The starting design is an antibody Fv that settles into no reliable position on its target, a cold-shock domain (CSD)-containing protein. Every structure and outcome described here comes from computational prediction, and none has been measured.

Target sequence: MATGVVKWWNSEKGYGFIQVDDGSPDIFVHFSGLQTGQNGLEENQKVEFVVSQGTRGAQAVEVRALD

Starting design: VH: EVQLVQSGAEVKKPGESLKISCKGSGYTFTYYNIGWVRQMPGKGLEWMGLIFQYDGGTEYSPSFQGQVTISADKSITTAYLQWSSLKASDTAMYYCARDQLTEEELKISWGQGTLVTVSS VL: DIVMTQTPLSSPVTLGQPASISCRSSQSLRLYENVYFLSWLQQRPGQPPRLLIYEASDRKSGVPDRFSGSGAGTDFTLKISRVEAEDVGVYYCMQDLEINYTFGGGTKVEIK

Computed backbone of the complex, before any changes:
């Protein structure tokens, strides 16, 4: 499990980017990568996630908000 | 800005080996896939395959499976397309391409192309 | 693989007149709600392809506003409102929803 802060989220497009807490490069997140019950993200929201290989490269999956 | 710079043009004979390169800059090389596209003279664009930079896996279009090798060297941010034995039908322009996320957008970037000429 | 069918194959156009290029996919290119992963590329003579339109309708920065994309599902259109001499070249649609990515056969735009 990794943690980070949502850098931005576009609710019309269903994707965004997470700034990773450990200083790793920003990581892509799509709506399909959110955990069940997580209906979207908000800028500056704290999240936990798993890094996975996606179609376009690395992406965050199993994403959920902390708090 | 993402930039993809390819190696120079090649003139080869059938049966020779060849490895052409695509050097990326302006992004985290290991997070984004690098694909290769063939354009035969006077023809359209054909997707050949890609390397998944994060886990190092490769995937090829069926027409190119076993015909070329796609690889990368993360230490110099470079992807490769390689033939063990060139054929005259390999004469074409070859482009590398990468998915790019900029300005909150998903889009594709292209290298400038490498012309490969294979003739007796 | 997703098959992309592009029409016409050739579009000779009088300078200043509109051009319209159609692209049809064998399955929906929908990623999310109204987001479709369909790109339009321009290849001028002797040059690499360049991106014009992404996500079906979003114009890349620096592309003139005479280029517009539209469509949804499986049917997409690129329009050039007033063709200029610099617009001569081959235009490709491309799906970037699923690996392996696939291209339309291309449409040659030329001045008649």
């Amino acid at each position: 499990m990794a943690t980070g802060v949502v850098k931005w989220w576009n609710s019309e497009k269903g994707y965004g980017f997470i700034q990773v807490d450990d200083g790793s490069p920003d990581i892509f997140v799509h709506f399909s990568g959110l955990q069940t019950g997580q209906n979207g993200l908000e800028e500056n929201q704290k999240v936990e996630f798993v890094v996975s290989q996606g179609t376009r490269g690395a992406q965050a999956v199993e994403v959920r908000a902390l708090d | 800005e993402v930039q993809l710079v390819q190696s120079g043009a090649e003139v080869k004979k059938p049966g020779e080996s060849l490895k052409i390169s695509c050097k990326g800059s302006g992004y985290t090389f290991t997070y984004y896939n690098i694909g290769w596209v063939r354009q035969m003279p006077g023809k359209g664009l054909e997707w050949m395959g890609l390397i998944f930079q994060y886990d190092g896996g490769t995937e090829y279009s069926p027409s190119f499976q076993g015909q070329v090798t796609i690889s990368a060297d993360k230490s110099i941010t470079t992807a490769y397309l390689q033939w063990s034995s060139l054929k005259a039908s390999d004469t074409a322009m070859y482009y590398c391409a990468r998915d790019q996320l900029t300005e909150e957008e998903l889009k594709i970037s292209w290298g400038q192309g490498t012309l490969v000429t294979v003739s007796s | 693989d997703i098959v992309m069918t592009q029409t016409p194959l050739s579009s000779p156009v009088t300078l200043g007149q509109p051009a319209s290029i159609s692209c049809r996919s064998s399955q929906s290119l929908r990623l999310y709600e109204n987001v479709y992963f369909l790109s339009w590329l321009q290849q001028r003579p002797g040059q690499p392809p360049r991106l014009l339109i992404y996500e079906a309708s979003d114009r890349k920065s620096g592309v003139p506003d005479r280029f517009s994309g539209s469509g949804a599902g499986t049917d997409f259109t690129l329009k050039i409102s007033r063709v200029e001499a610099e617009d001569v070249g081959v235009y490709y649609c491309m799906q970037d929803l699923e690996i392996n990515y696939t291209f339309g056969g291309g449409t040659k735009v030329e001045i008649k």

Numbering runs sequentially along each chain rather than by an antibody scheme. Antibody residues are marked heavy or light, and unmarked residues belong to the target. Each variant is built on and compared with the working design, the best one so far.

The first variant is heavy D99I + light L31Y, in CDR-H3 and CDR-L1, where the uncertain starting pose leaves the old residues without assignable partners. It ranks far better and becomes the working design. Heavy I99 lies against R56, while light Y31 rests on H30 and hydrogen-bonds to it. Isoleucine may suit the hydrocarbon stem of the arginine, and tyrosine offers histidine both a ring and a polar group, but neither change can be credited alone.

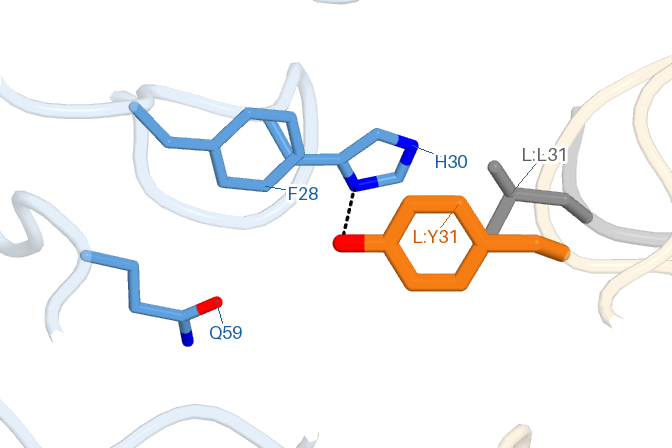
Light L31Y is shown near target F28, H30 and Q59, with the old side chain gray, the new one orange and target residues blue. Throughout, dashed lines are the polar contacts of just the one model drawn; the text goes by what most predictions agree on, which may be fewer bonds.

Heavy I51N alters a CDR-H2 residue with no lasting hold on the target. The change is predicted to be tolerated, with no gain, and is not kept. Asparagine finds no partner either. Heavy L101 loses its contacts with R56 and heavy E103 its packing against K7, so the contacts do not explain the level ranking.

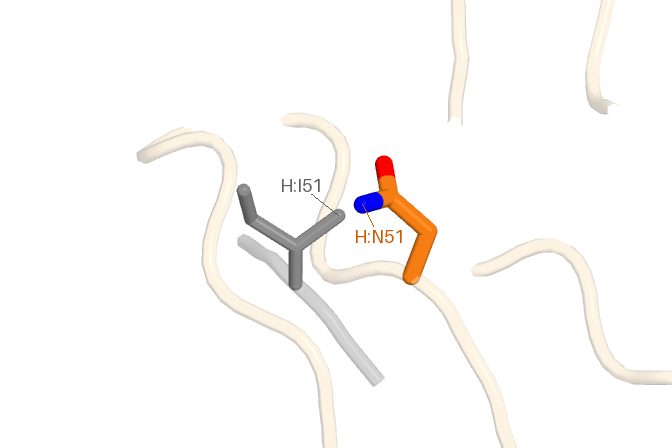
Heavy I51N is shown with no target residue near enough to draw.

In heavy F52Y + light Y32K, the original phenylalanine touches Q53 and the original tyrosine spreads across K13, G14, H30 and F31. The pair ranks worse and is dropped. Heavy Y52 still meets Q53, whereas light K32 leans only on K13 and hydrogen-bonds to the E12 and K13 backbone. Losses elsewhere, including heavy Y31 against I27, may outweigh the new bonds.

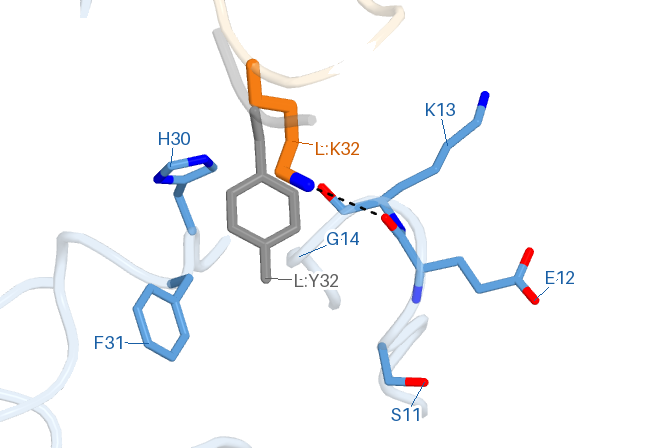
Light Y32K is shown beside target S11 to G14, H30 and F31.

Heavy Y31T + Y32F replaces neighboring CDR-H1 tyrosines, the first lying against P25, I27 and A58 and the second grazing G57. Together the changes are expected to hurt, and both tyrosines stay. Heavy T31 reaches only P25, and heavy F32 has no consistent partner. Threonine is probably too short to span this nonpolar patch, although its effect is not isolated.

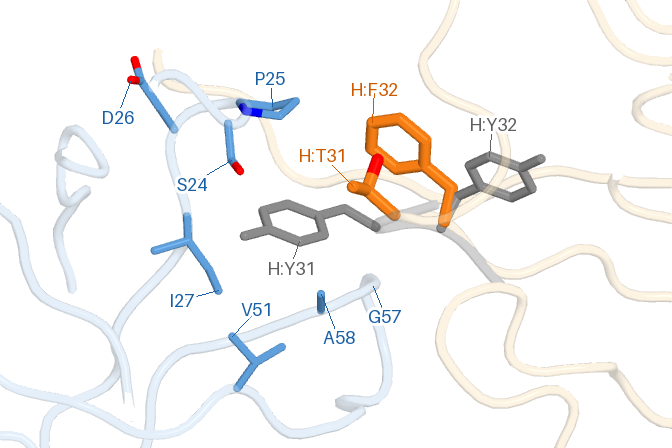
Heavy Y31T + Y32F is shown with target S24 to I27, V51, G57 and A58.

Heavy L106E puts an acid in place of a CDR-H3 leucine that flanks R56. The variant ranks worse and is set aside. Despite its complementary charge, the glutamate does not engage the target, and R56 loses its salt bridge to light E55 and its backbone bond to heavy L101. This side of the arginine seems to prefer nonpolar cover.

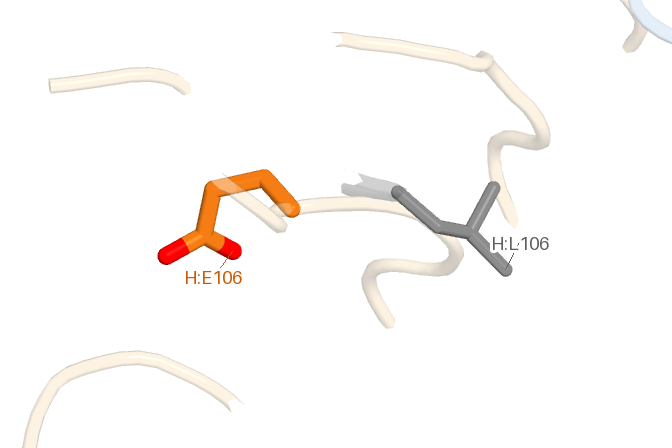
Heavy L106E is shown with the old binder laid onto the new pose and no target residue within drawing range.

Light Y32S trims the CDR-L1 ring that covers K13, G14, H30 and F31. This change is predicted to be advantageous and enters the working design. Serine hydrogen-bonds to the K13 backbone, and heavy Y31 gains contact with V51, although the salt bridges to K13 and the bond from light Y31 to H30 disappear. A small polar residue may fit beside this target loop more easily than a bulky ring.

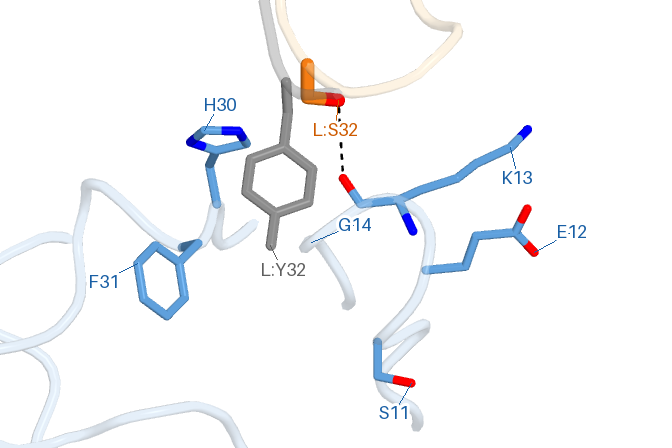
Light Y32S is shown alongside target S11 to G14, H30 and F31.

Heavy Y54F + light S32F alters a CDR-H2 tyrosine resting on V51 and the serine bonded to the K13 backbone. The combination ranks worse and is not retained. Heavy F54 lets go of the target, and light F32 touches K13 without the hydrogen bond. Either missing hydroxyl could matter, as could the return of bulk at light 32.

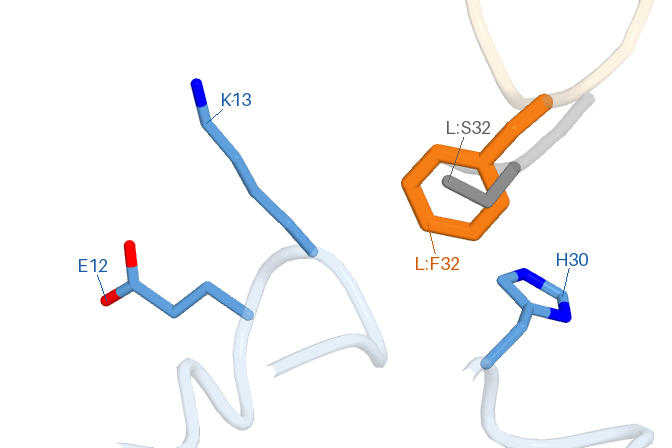
Light S32F is shown with target E12, K13 and H30.

Heavy Y54L changes only the tyrosine on V51. It is predicted to be damaging, so tyrosine remains. Leucine reaches both V51 and Q53, but heavy Y31 parts from V51 and heavy F52 from S52 and A58. Tyrosine may help seat the neighboring rings in a way that nonpolar contact alone does not.

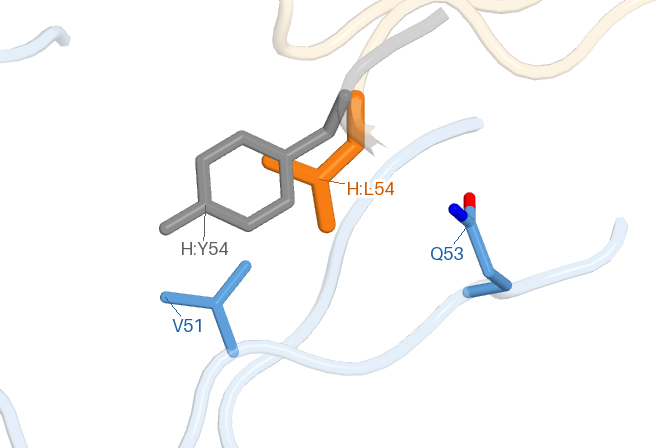
Heavy Y54L is shown next to target V51 and Q53.

Heavy L101I + light Y101W involves both CDR3 loops. The leucine contacts F17, F28 and R56 and bonds to R56 backbone to backbone, while the tyrosine lies on T55 and hydrogen-bonds to its main chain. The variant ranks worse and is discarded. Heavy I101 sits among Y15, F17 and F28 but leaves R56, and light W101 makes no stable contact. Both positions thus release the same target loop, a likely reason for the decline.

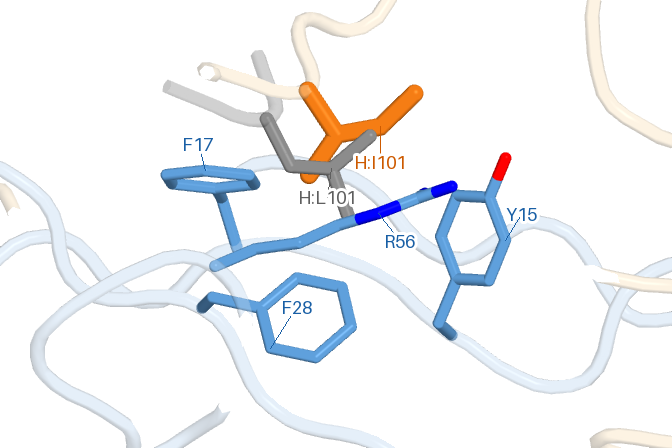
Heavy L101I is shown with target Y15, F17, F28 and R56, the old binder laid onto the new pose.

Light Y31W enlarges the ring that meets F28 and H30. The ranking is about the same, and the working design keeps tyrosine. Tryptophan preserves those contacts and extends to Y15, suggesting that the site has room for a larger aromatic group but gains little from it.

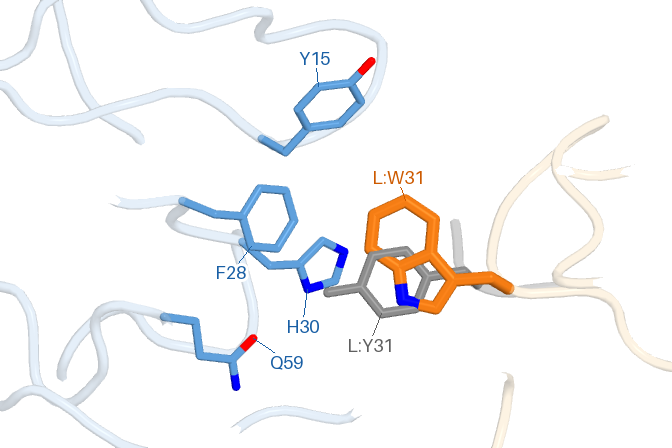
Light Y31W is shown among target Y15, F28, H30 and Q59.

Light F37L + I99L exchanges a CDR-L1 phenylalanine beside R56 and a CDR-L3 isoleucine against Q53 and T55. The pair is expected to help, and both changes are carried forward. Each leucine keeps its predecessor's partners. Nearby, light S32 and the backbone of light Y31 gain hydrogen bonds to H30, and light V35 meets Y15. The altered shapes may let CDR-L1 settle more closely, though their separate contributions are unknown.

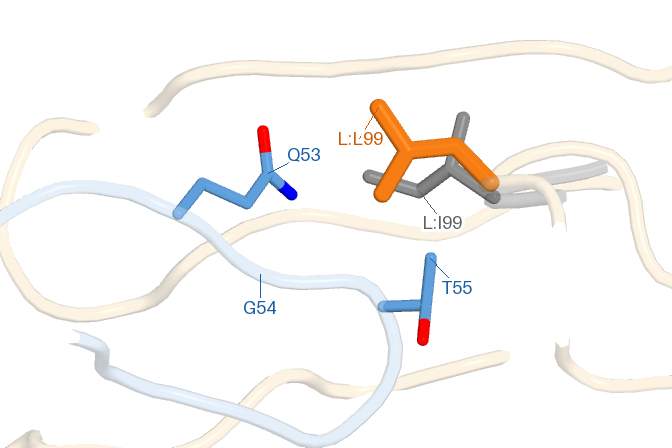
Light I99L is shown with target Q53, G54 and T55.

Light Y31L + Y101T removes one tyrosine from F28 and H30 and another from T55. This variant ranks worse and is not adopted. Light L31 holds H30, including through its backbone, but misses F28, while light T101 no longer engages the target. The shorter side chains probably lack the reach of the rings, and heavy Y31 also slips off I27 and V51.

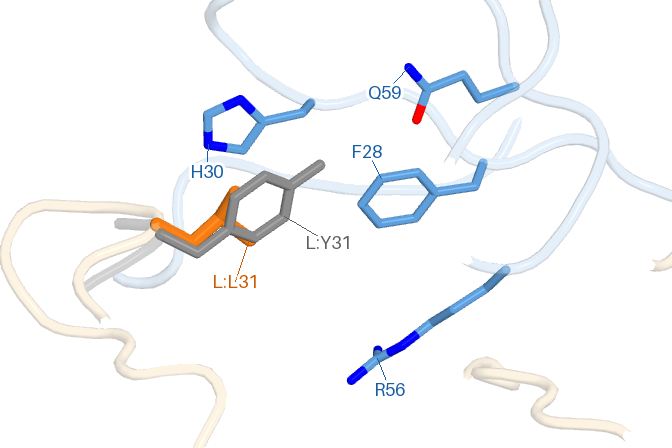
Light Y31L is shown near target F28, H30, R56 and Q59.

Light L37A cuts the leucine beside R56 down to a methyl group. The change is expected to hurt, and leucine is retained. Alanine only brushes the arginine, and contacts shift as far away as CDR-H1. The position appears to need enough nonpolar bulk to support R56, which both leucine and phenylalanine reach.

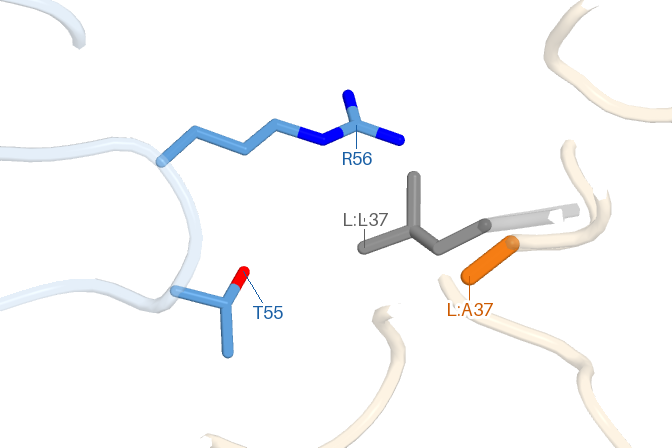
Light L37A is shown beside target T55 and R56.

Heavy I99L + light S32T makes conservative changes to the isoleucine on R56 and the serine bonded to H30 and the K13 backbone. The result ranks worse, leaving the working design as it is. Heavy L99 still meets R56, but light T32 touches H30 without either hydrogen bond, and heavy N33 loses its bonds to the G54 and T55 backbone. Threonine's extra methyl may crowd its site, or leucine may shift the target loop.

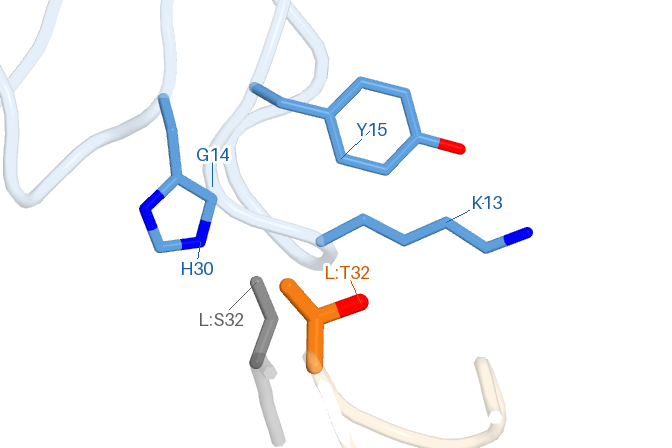
Light S32T is shown with target K13, G14, Y15 and H30.

Heavy F29A + F52M replaces one ring lying on S24 and P25 and another on S52, Q53 and A58. The pair is predicted to be tolerated but brings no advantage and is not kept. Heavy A29 has no regular contact, and heavy M52 retains only Q53. New contacts from heavy Y54 to A58 and heavy D55 to Q53 may compensate, or the two changes may have opposing effects.

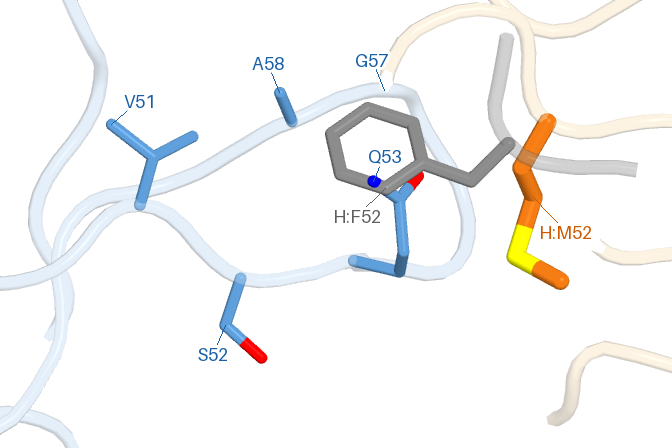
Heavy F52M is shown with target V51 to Q53, G57 and A58.

Heavy T102D + L106I changes two CDR-H3 residues, a threonine at the edge of F17 and the leucine flanking R56. The variant ranks far worse and is dropped. Heavy D102 likewise only grazes F17, while heavy I106 leaves R56 for Y15 and F28, and CDR-H1 loses contacts with S24, P25 and V51. As with glutamate at heavy 106, uncovering the arginine may be costly, but the new charge near F17 could also contribute.

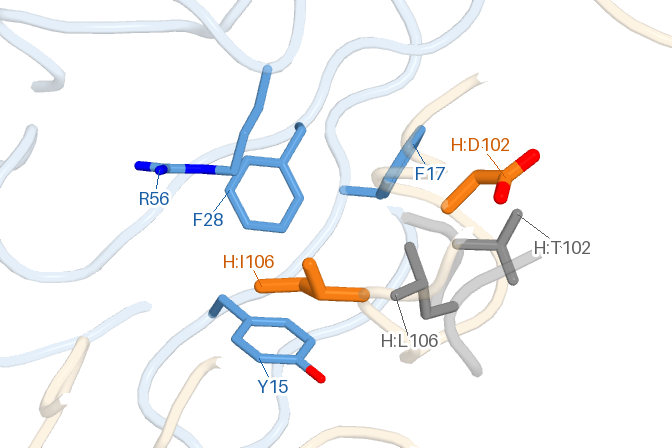
Heavy T102D + L106I is shown with target Y15, F17, F28 and R56, the old binder laid onto the new pose.

In heavy N33H + light E98Q, the outgoing asparagine hydrogen-bonds to Q53 and the G54 and T55 backbone, while the glutamate skims T55. The variant ranks about level with the working design, which stands. Histidine lies against Q53, R56 and G57 and bonds to the G54 and G57 backbone, apparently trading one grip on the loop for a comparable one. Light Q98 stays peripheral.

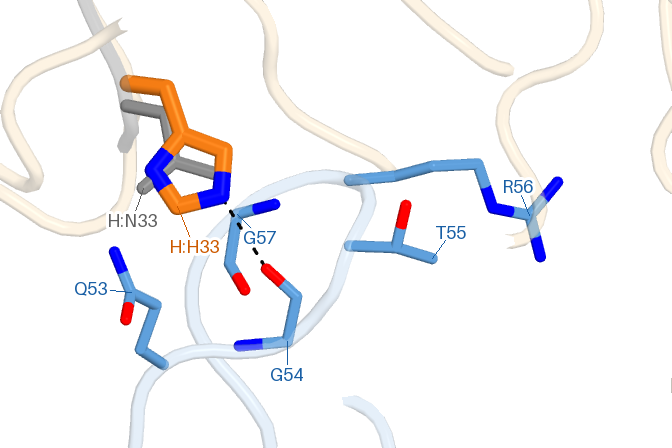
Heavy N33H is shown along target Q53 to G57.

Heavy F29S places a small polar residue where the CDR-H1 phenylalanine meets S24 and P25. It ranks better and joins the working design. Serine makes only glancing contact with P25, and heavy Y31 gives up S24 and V51, so the contacts do not account for the improvement. One possibility is that the loop sits more comfortably without the ring.

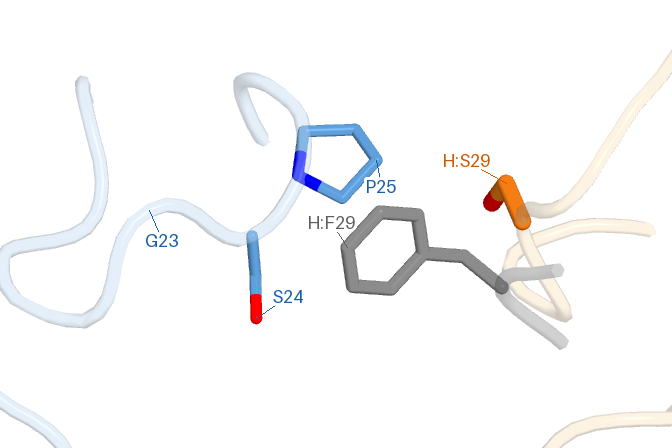
Heavy F29S is shown beside target G23, S24 and P25.

The best design overall carries heavy F29S + D99I and light L31Y + Y32S + F37L + I99L. It ranks far better than the start, and its interface is predicted with confidence.

Final design: VH: EVQLVQSGAEVKKPGESLKISCKGSGYTSTYYNIGWVRQMPGKGLEWMGLIFQYDGGTEYSPSFQGQVTISADKSITTAYLQWSSLKASDTAMYYCARIQLTEEELKISWGQGTLVTVSS VL: DIVMTQTPLSSPVTLGQPASISCRSSQSLRYSENVYLLSWLQQRPGQPPRLLIYEASDRKSGVPDRFSGSGAGTDFTLKISRVEAEDVGVYYCMQDLELNYTFGGGTKVEIK

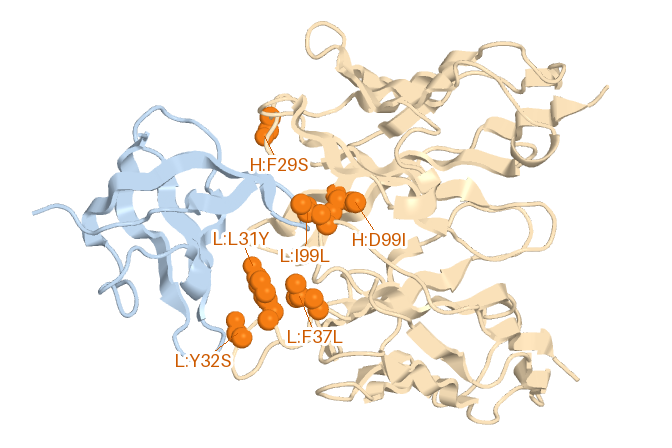
The whole final complex is shown with the target pale blue, the binder pale orange and side chains that differ from the start as orange spheres.

The predictions favor a binder that encloses target R56 in medium-sized aliphatic side chains, here heavy I99, heavy L101, heavy L106 and light L37, while light E55 pairs with its charge. The adjoining stretch from Q53 to T55 takes hydrogen bonds from heavy 33, where asparagine or histidine serves, and from light Y101, with light L99 adding nonpolar contact.

Around this center, aromatic residues are favored at heavy 31 against P25, I27 and A58, at heavy 54 (as tyrosine) against V51, and at light 31 against F28 and H30. Serine is the preferred residue among those tried at light 32 and heavy 29. Heavy E103 and light D58 form modelled salt bridges to K7 and K13, respectively, though no variant tests them.

The predictions disfavor an acid at heavy 106, alanine at light 37 and leucine at heavy 54. Paired changes also advise caution with leucine and isoleucine swaps in CDR-H3, above all heavy T102D + L106I, and with replacing light Y101. On this target, the shape of a side chain appears to matter more than how much surface it touches.